Side-chain swaps in an antibody Fv modelled against a Dialister acyl carrier protein

Target, the Dialister acyl carrier protein: MQDKIADLLKDINGKDRISDFNMDLFENDMLDSLGIAQLVAALEENFNIEIDPEDILPENFSTINEISALVRKYMA

Starting Fv: VH: QVQLVESGPALVKPTQTLTLTCSFSGFSLSTSGMGVSWIRQPPGKALEWLALIDYKDRKLYSSSLKTRLTISKDTSKSQVVLTMTNMDPVDTATYYCARAEQDIENIEILYDLWGRGTLVTVSS VL: QPVLTQPPSASGTPGQRVTISCSGSSSFIAGDNISWYQQVPGTAPKLLIYGNSERPSGVPDRFSGSKSATSASLAISGLQSEDEADYYCAALDVRHNDPTVFGGGTKLTVL

A model of the two together, with the target as the first chain:
């Protein structure tokens, strides 16, 4: 799961693939407000889920591991 | 010293292409989180967002107008250019450029600095 | 695309408290943070409120914002004649990747 999320982030930010899944994405300019919107769309499509708008919070997107935890919440 | 200024005013005929230049100073589009949007306002009507370009060269367009819009930047000249094709009298409006700043904490795009606007009139 | 709906007009007398609403679909308003812009006639808009309730430096504390699950609200206490302006709510539409959706605007008249 984390590897697939890393691939999605690479597509969104155009930078090298992230190998440290605990790296803070905001502090390293790997994700921002526009990036979150793009990532939500990509996560919903690639994992066939519908993320509750109230779960779209910065703390859920701060690392790949946090994004993975969010996606697992919605998987059956 | 921190400002944006739109080119113009302009008078164009129907079907012509509009080109607007936003010249800014006191900030850089190479700074993380920075962008510039174009926003228009027909006389007596609401604000309408048109396009955004940011420090990563991401380009976003209003879905209703995207086939008519092109946005570009020249970071070294501190300029952003909007091109809008096939102008029509309904496109008569004041056109603003505004600094778009990302607020990650609130997941927002904020316009804390606006140009004074430029009137674009489309008439035969 | 989501629509942010505002009343077309509001009015009050000096010293009163006035509120301006901003509503949309429940999923859009519930999940999104709202900003507010003031536009004095003949001038460019000015950022007034962000993050539902935060004020930029230089904005008086008589301007306040709040949000519920179904609507956002701008409140102006101690109404003054210079508050006569158009007010716009705005949001980033995360689900449709739209960086800015503006409300239709509210013209505030100070009587």
């Amino acid at each position: 799961m984390q590897d697939k999320i890393a691939d999605l982030l690479k597509d969104i930010n155009g930078k090298d693939r992230i190998s440290d899944f605990n790296m803070d994405l905001f502090e390293n300019d790997m994700l921002d407000s526009l990036g979150i919107a793009q990532l939500v769309a990509a996560l919903e499509e690639n994992f066939n889920i519908e993320i509750d708008p109230e779960d779209i919070l910065p703390e859920n997107f701060s690392t790949i591991n946090e994004i993975s935890a969010l996606v697992r919440k919605y998987m059956a | 010293q921190v400002q944006l200024v739109e080119s113009g005013p302009a008078l164009v005929k129907p079907t012509q292409t509009l080109t607007l230049t936003c010249s800014f100073s006191g900030f850089s589009l190479s700074t993380s989180g920075m962008g510039v949007s174009w926003i228009r306002q027909p006389p007596g009507k609401a604000l309408e967002w048109l396009a955004l370009i940011d420090y990563k060269d991401r380009k976003l367009y209003s879905s209703s107008l995207k086939t008519r819009l092109t946005i570009s930047k020249d970071t070294s000249k501190s300029q952003v250019v909007l091109t809008m094709t096939n102008m029509d009298p309904v496109d008569t409006a004041t056109y603003y450029c505004a600094r778009a700043e990302q607020d990650i904490e609130n997941i927002e795009i904020l316009y804390d600095l606006w140009g004074r606007g430029t009137l674009v009139t489309v008439s035969s | 695309q989501p629509v942010l709906t505002q009343p077309p007009s509001a009015s009050g007398t000096p010293g009163q408290r006035v509120t301006i609403s901003c509503s949309g679909s429940s999923s859009f308003i519930a999940g999104d943070n709202i900003s507010w812009y003031q536009q004095v006639p003949g001038t460019a808009p000015k950022l007034l409120i962000y993050g539902n309730s935060e004020r930029p430096s230089g904005v008086p504390d008589r301007f306040s914002g709040s949000k519920s699950a179904t609507s956002a609200s701008l409140a102006i206490s101690g109404l003054q004649s210079e508050d006569e302006a158009d007010y716009y709510c705005a949001a980033l539409d995360v689900r449709h990747n739209d960086p800015t959706v503006f409300g239709g605007g509210t013209k505030l008249t100070v009587l």

The site centres on the target helix carrying S33, L34, A37, V40 and E44. Acidic D29 and D32 lie just before it, and F26, I36 and I56 to P58 offer hydrophobic surface. Numbering is sequential along each chain. Binder residues are labelled heavy or light, and unlabelled residues belong to the target. All structures and effects come from computational prediction, with no experimental confirmation.

Step 1, heavy L60V/D103M, is predicted to be harmful. Heavy position 60 in CDR-H2 still rests against L34, and heavy position 103 in CDR-H3 keeps its backbone hydrogen bond to S33. The shorter valine may cover L34 less well, but the contacts do not explain the loss or assign it to either swap.

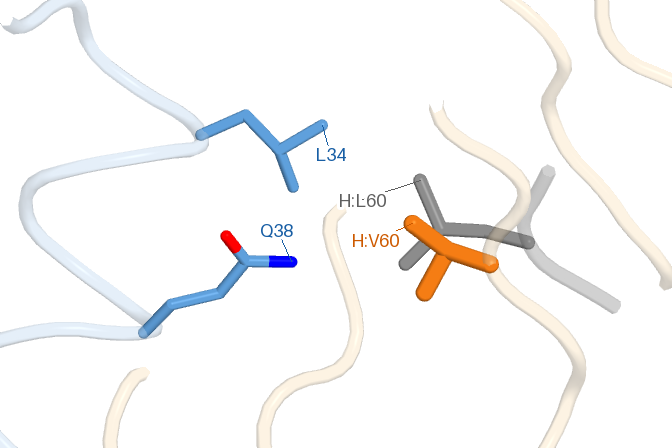
Heavy L60V beside L34 and Q38, with the old side chain gray, the new one orange and target residues blue. Here and below, any dashes link polar atoms that lie close in one sampled model; some don't hold up in repeat predictions, and the text doesn't count them.

In step 2, light I29L/V94S, predicted binding is weaker. Light position 29 in CDR-L1 has no stable target contact with either residue. Light V94 in CDR-L3 sits against A37, V40 and I56, which serine only grazes. A small polar group probably suits this hydrophobic patch poorly, although that swap is not tested alone.

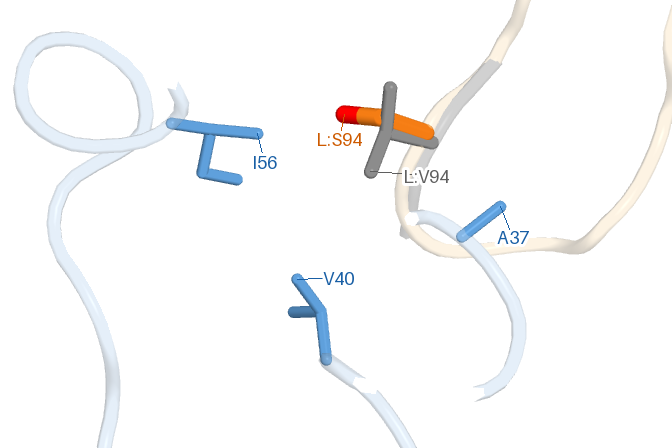
Light V94S with A37, V40 and I56.

Step 3, light V94I/R95K, ranks higher and becomes the current lead. Isoleucine retains the contacts with A37, V40 and I56, and lysine preserves both the salt bridge to E44 and the hydrogen bond to the I51 backbone. An extra carbon may fill the patch better, or lysine may fit more comfortably; the two effects cannot be separated.

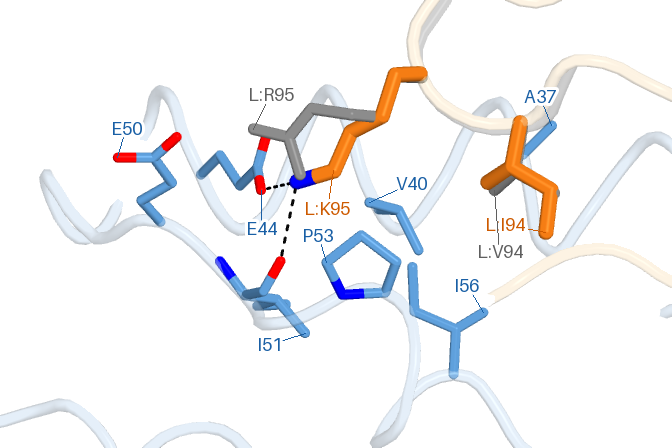
Light V94I/R95K with A37, V40, E44, I51 and I56.

Heavy L52A, in step 4, is predicted to diminish binding. This CDR-H2 leucine only brushes L34, and alanine has no lasting contact. Heavy Q102 also loses its hydrogen bond to D32. The leucine may support neighbouring side chains more than it grips the target.

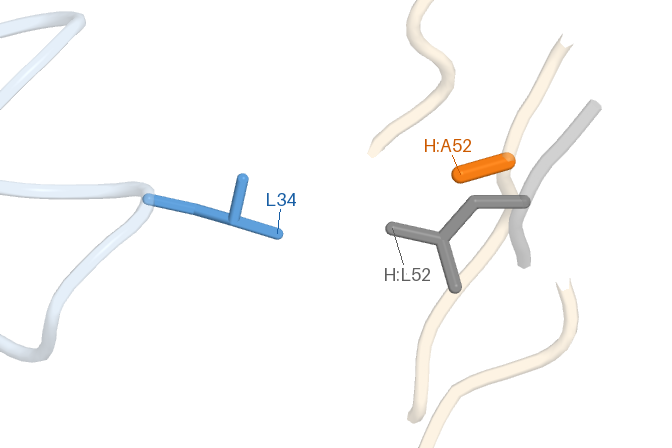
Heavy L52A near L34.

Step 5, heavy K56R, is predicted to be harmless but brings no gain, so lysine stays. Both side chains, in CDR-H2, donate a hydrogen bond to the D29 backbone and lie near the like charge of K15. Arginine adds contact with N13 but leaves that presumed repulsion in place.

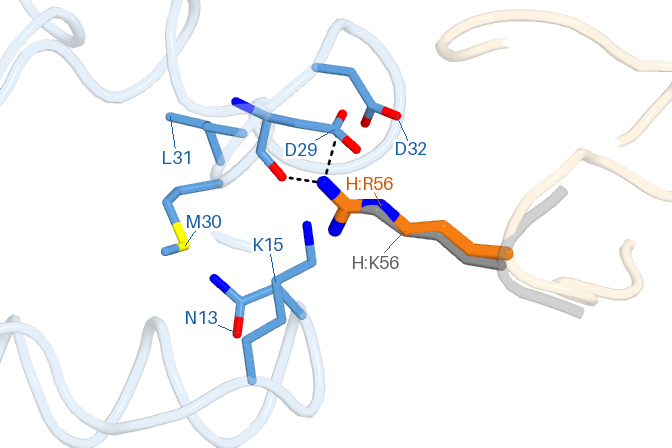
Heavy K56R with N13, K15 and D29.

Step 6, light G31D/N97D, ranks far lower. Light D31 in CDR-L1 presses more closely on P53 than glycine did, while light D97 in CDR-L3 gives up the asparagine's faint contacts with L34, A37 and Q38. Heavy I104 gains a backbone hydrogen bond to S33, and heavy Q102 loses its packing with L34. Adding negative charge against an acidic target is a plausible cause, as is losing the flexibility of glycine.

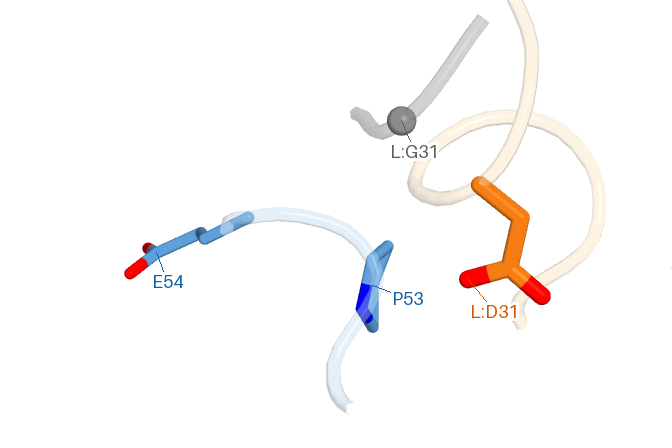
Light G31D near P53 and E54.

With heavy E105P in step 7, predicted binding falls. Either residue only skims P58, but nearby heavy E108 loses its backbone hydrogen bond to S33. Proline restricts the backbone and may shift CDR-H3 away from a favourable shape.

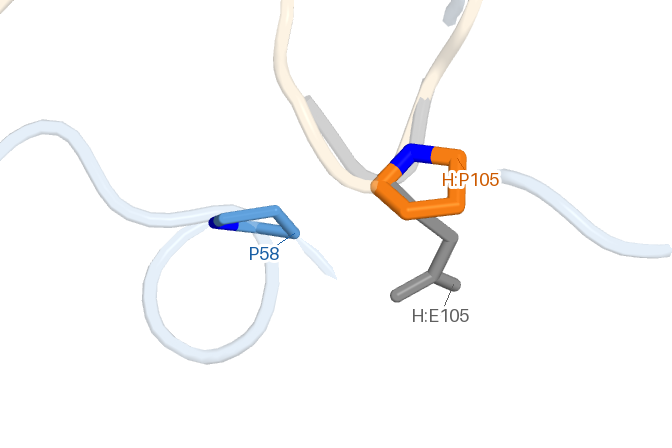
Heavy E105P beside P58.

Step 8, heavy Y55W/D103N, is predicted to be harmful. The CDR-H2 tyrosine forms hydrogen bonds to D29 and D32, whereas tryptophan, which lacks the hydroxyl, only lies against D29. Heavy N103 keeps the backbone bond to S33. The lost polar contacts are the likelier cause, though heavy D103 is also replaced in step 1 and may contribute.

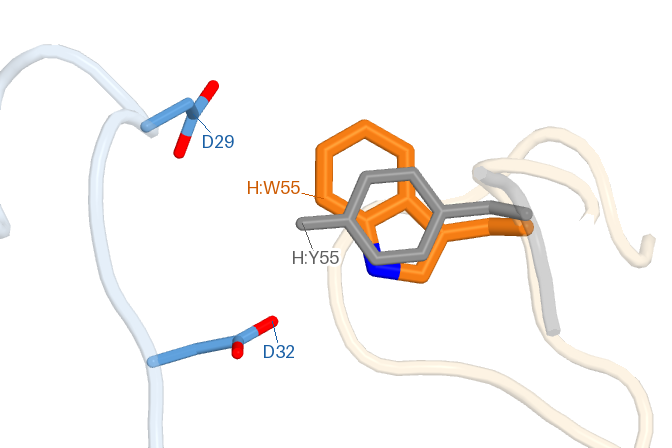
Heavy Y55W with D29 and D32.

Light S27G, in step 9, ranks about level with the current lead and is not kept. Serine and glycine at this CDR-L1 position both make marginal contact with P53, so the hydroxyl appears dispensable. Light N97 settles against A37 without evident benefit.

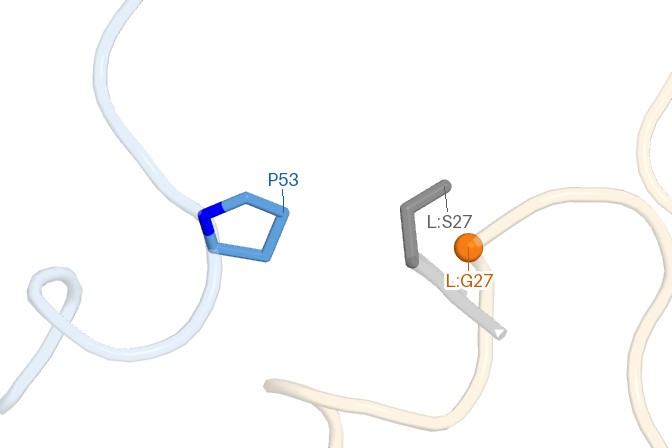
Light S27G near P53.

Step 10, heavy S32L, leaves predicted binding essentially unchanged, and serine is retained. In CDR-H1, a hydrogen bond to D29 gives way to nonpolar contact with the same residue. The two interactions may be of similar value here.

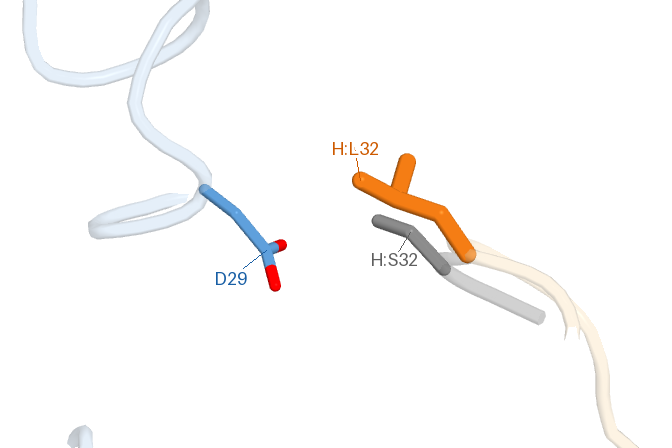
Heavy S32L beside D29.

Step 11, light D32H, is predicted to boost binding and joins the current lead. The CDR-L1 aspartate has no consistent target contact, and histidine only just reaches P53. So little contact hardly explains the gain. Removing a negative charge near a surface that carries E54 may matter more.

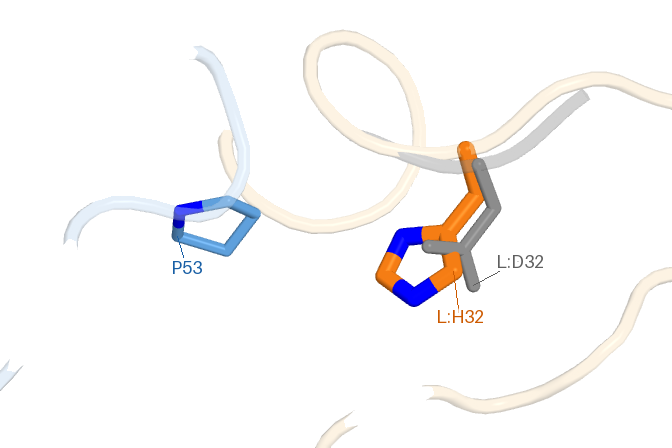
Light D32H near P53.

Heavy E108N, in step 12, is predicted to be helpful and is also carried forward. In the preceding lead this CDR-H3 glutamate only grazes S33, whereas the asparagine variant forms a backbone hydrogen bond to it. Because the bond uses the main chain, the shorter neutral residue probably acts through loop geometry or reduced negative charge. Heavy Q102 loses its hydrogen bond to D32 and its packing with L34, so neither seems essential.

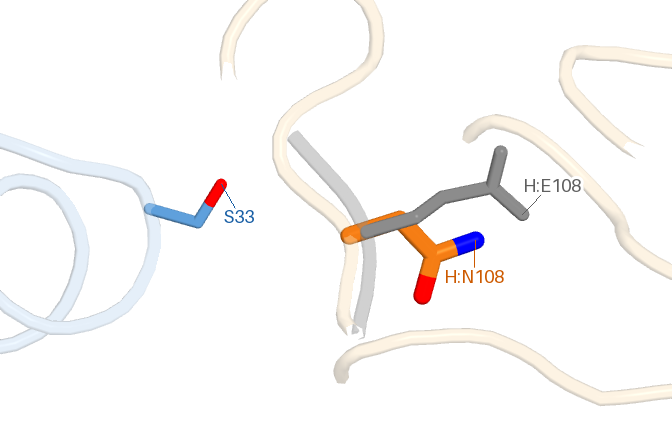
Heavy E108N beside S33.

Step 13, heavy I104K, ranks lower. The CDR-H3 isoleucine lies against F26 and D32. Lysine keeps the D32 contact and gains a salt bridge to D29, but it leaves F26, and heavy K56 loses its bond to the D29 backbone. Hydrophobic cover of F26 appears more valuable than the new ion pair, which may also compete with heavy K56.

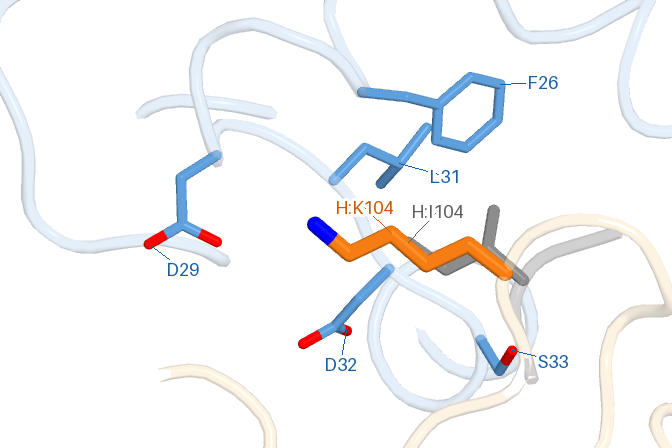
Heavy I104K with F26, D29 and D32.

Step 14 combines heavy E105M with light L92G, and predicted binding is much weaker. Methionine, like glutamate, hardly meets P58, while glycine removes the CDR-L3 leucine's contact with S33. Heavy Y55 loses its packing with D29, heavy K56 its bond to that residue's backbone, and light I94 its contact with V40. A cavity left by the leucine could loosen the whole interface, but the heavy swap may share responsibility, since proline there also ranks lower.

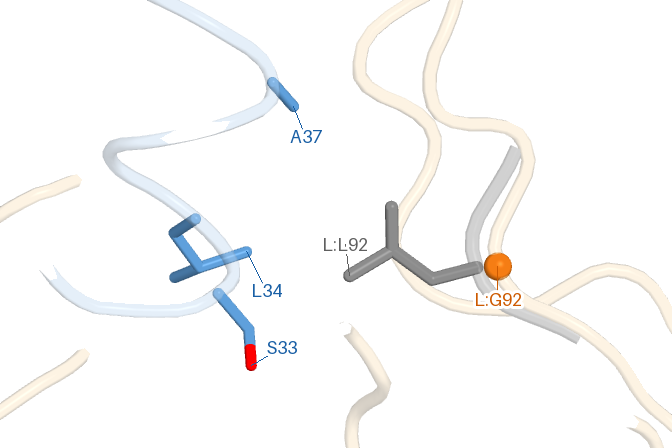
Light L92G with S33, L34 and A37.

Step 15, heavy I107W with light S27F, is predicted to diminish binding. Heavy I107 in CDR-H3 nestles among S33, I36, I56, L57 and P58. Tryptophan keeps these partners, also reaches F26, L31, D32 and F61, and forms a hydrogen bond to the I56 backbone. Light F27 loses the slight P53 contact. Heavy D54 gains contact with L34 and heavy Q102 a bond to S33, but heavy D103 loses its S33 bond and light I94 comes away from A37 and V40. The large ring may disturb the surrounding fit, though the swaps are not separated.

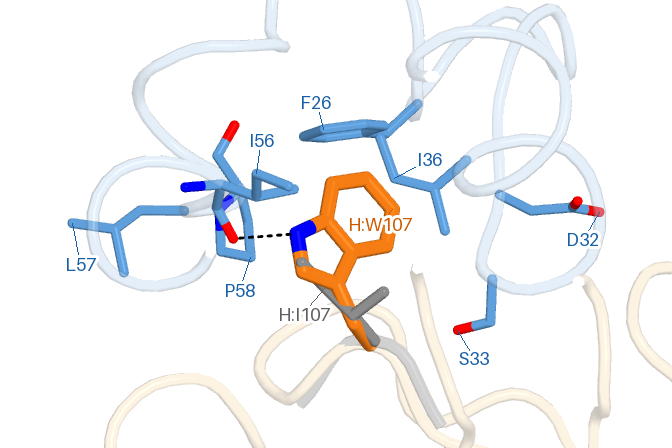
Heavy I107W with F26, S33, I36, I56, L57 and P58.

In step 16, heavy I107F alone also ranks lower. Phenylalanine gains F26 but loses S33. Heavy Q102 gains a bond to S33 and light N97 meets A37, while the heavy Y55 packing and heavy K56 backbone bond at D29 disappear, as does the contact of light P99 with L34. Together with the tryptophan result, this suggests that the pocket suits a compact branched side chain better than a ring.

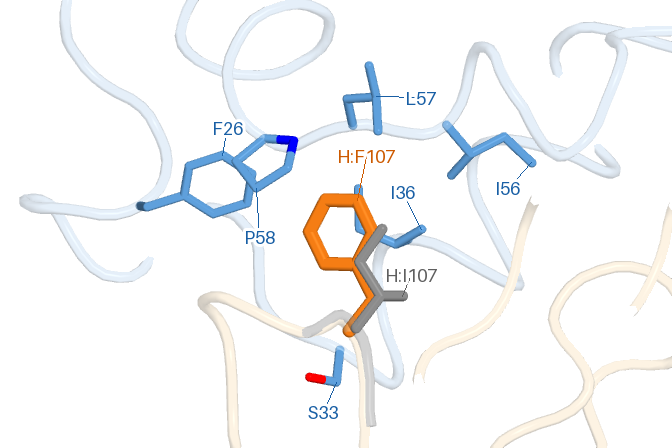
Heavy I107F with F26, S33, I36, I56, L57 and P58.

The best design is the lead from step 12, carrying heavy E108N and light D32H/V94I/R95K. It ranks far higher than the start, and its interface is predicted with confidence.

Final Fv: VH: QVQLVESGPALVKPTQTLTLTCSFSGFSLSTSGMGVSWIRQPPGKALEWLALIDYKDRKLYSSSLKTRLTISKDTSKSQVVLTMTNMDPVDTATYYCARAEQDIENINILYDLWGRGTLVTVSS VL: QPVLTQPPSASGTPGQRVTISCSGSSSFIAGHNISWYQQVPGTAPKLLIYGNSERPSGVPDRFSGSKSATSASLAISGLQSEDEADYYCAALDIKHNDPTVFGGGTKLTVL

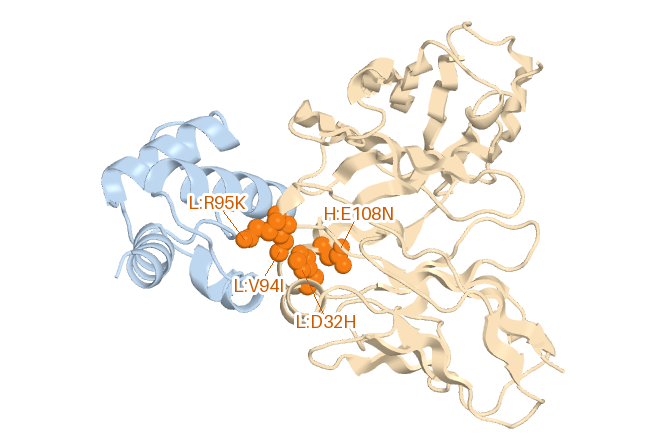
The final complex, with the target pale blue, the binder pale orange and side chains that differ from the start as orange spheres.

For this target, the predictions favour aliphatic side chains over the hydrophobic surface: isoleucine at heavy 107 among I36 and I56 to P58, at heavy 104 against F26, and at light 94 over A37, V40 and I56. Leucine is best retained at light 92 by S33 and at heavy 52 and 60 near L34. The evidence for light 92, light 94 and heavy 60 comes only from paired swaps.

The acidic residues are met by donors and positive charges: heavy Y55 and K56 at D29, heavy R58 at D32 (never varied), and light K95 at E44. S33 takes backbone hydrogen bonds from heavy 103 and 108, and the predictions prefer asparagine at heavy 108 and histidine at light 32 to the original acids. They disfavour aromatic rings at heavy 107, proline at heavy 105 and a lysine that uncovers F26. Less certainly, they also argue against shrinking the contact side chains of CDR-L3 or adding acids to the light loops.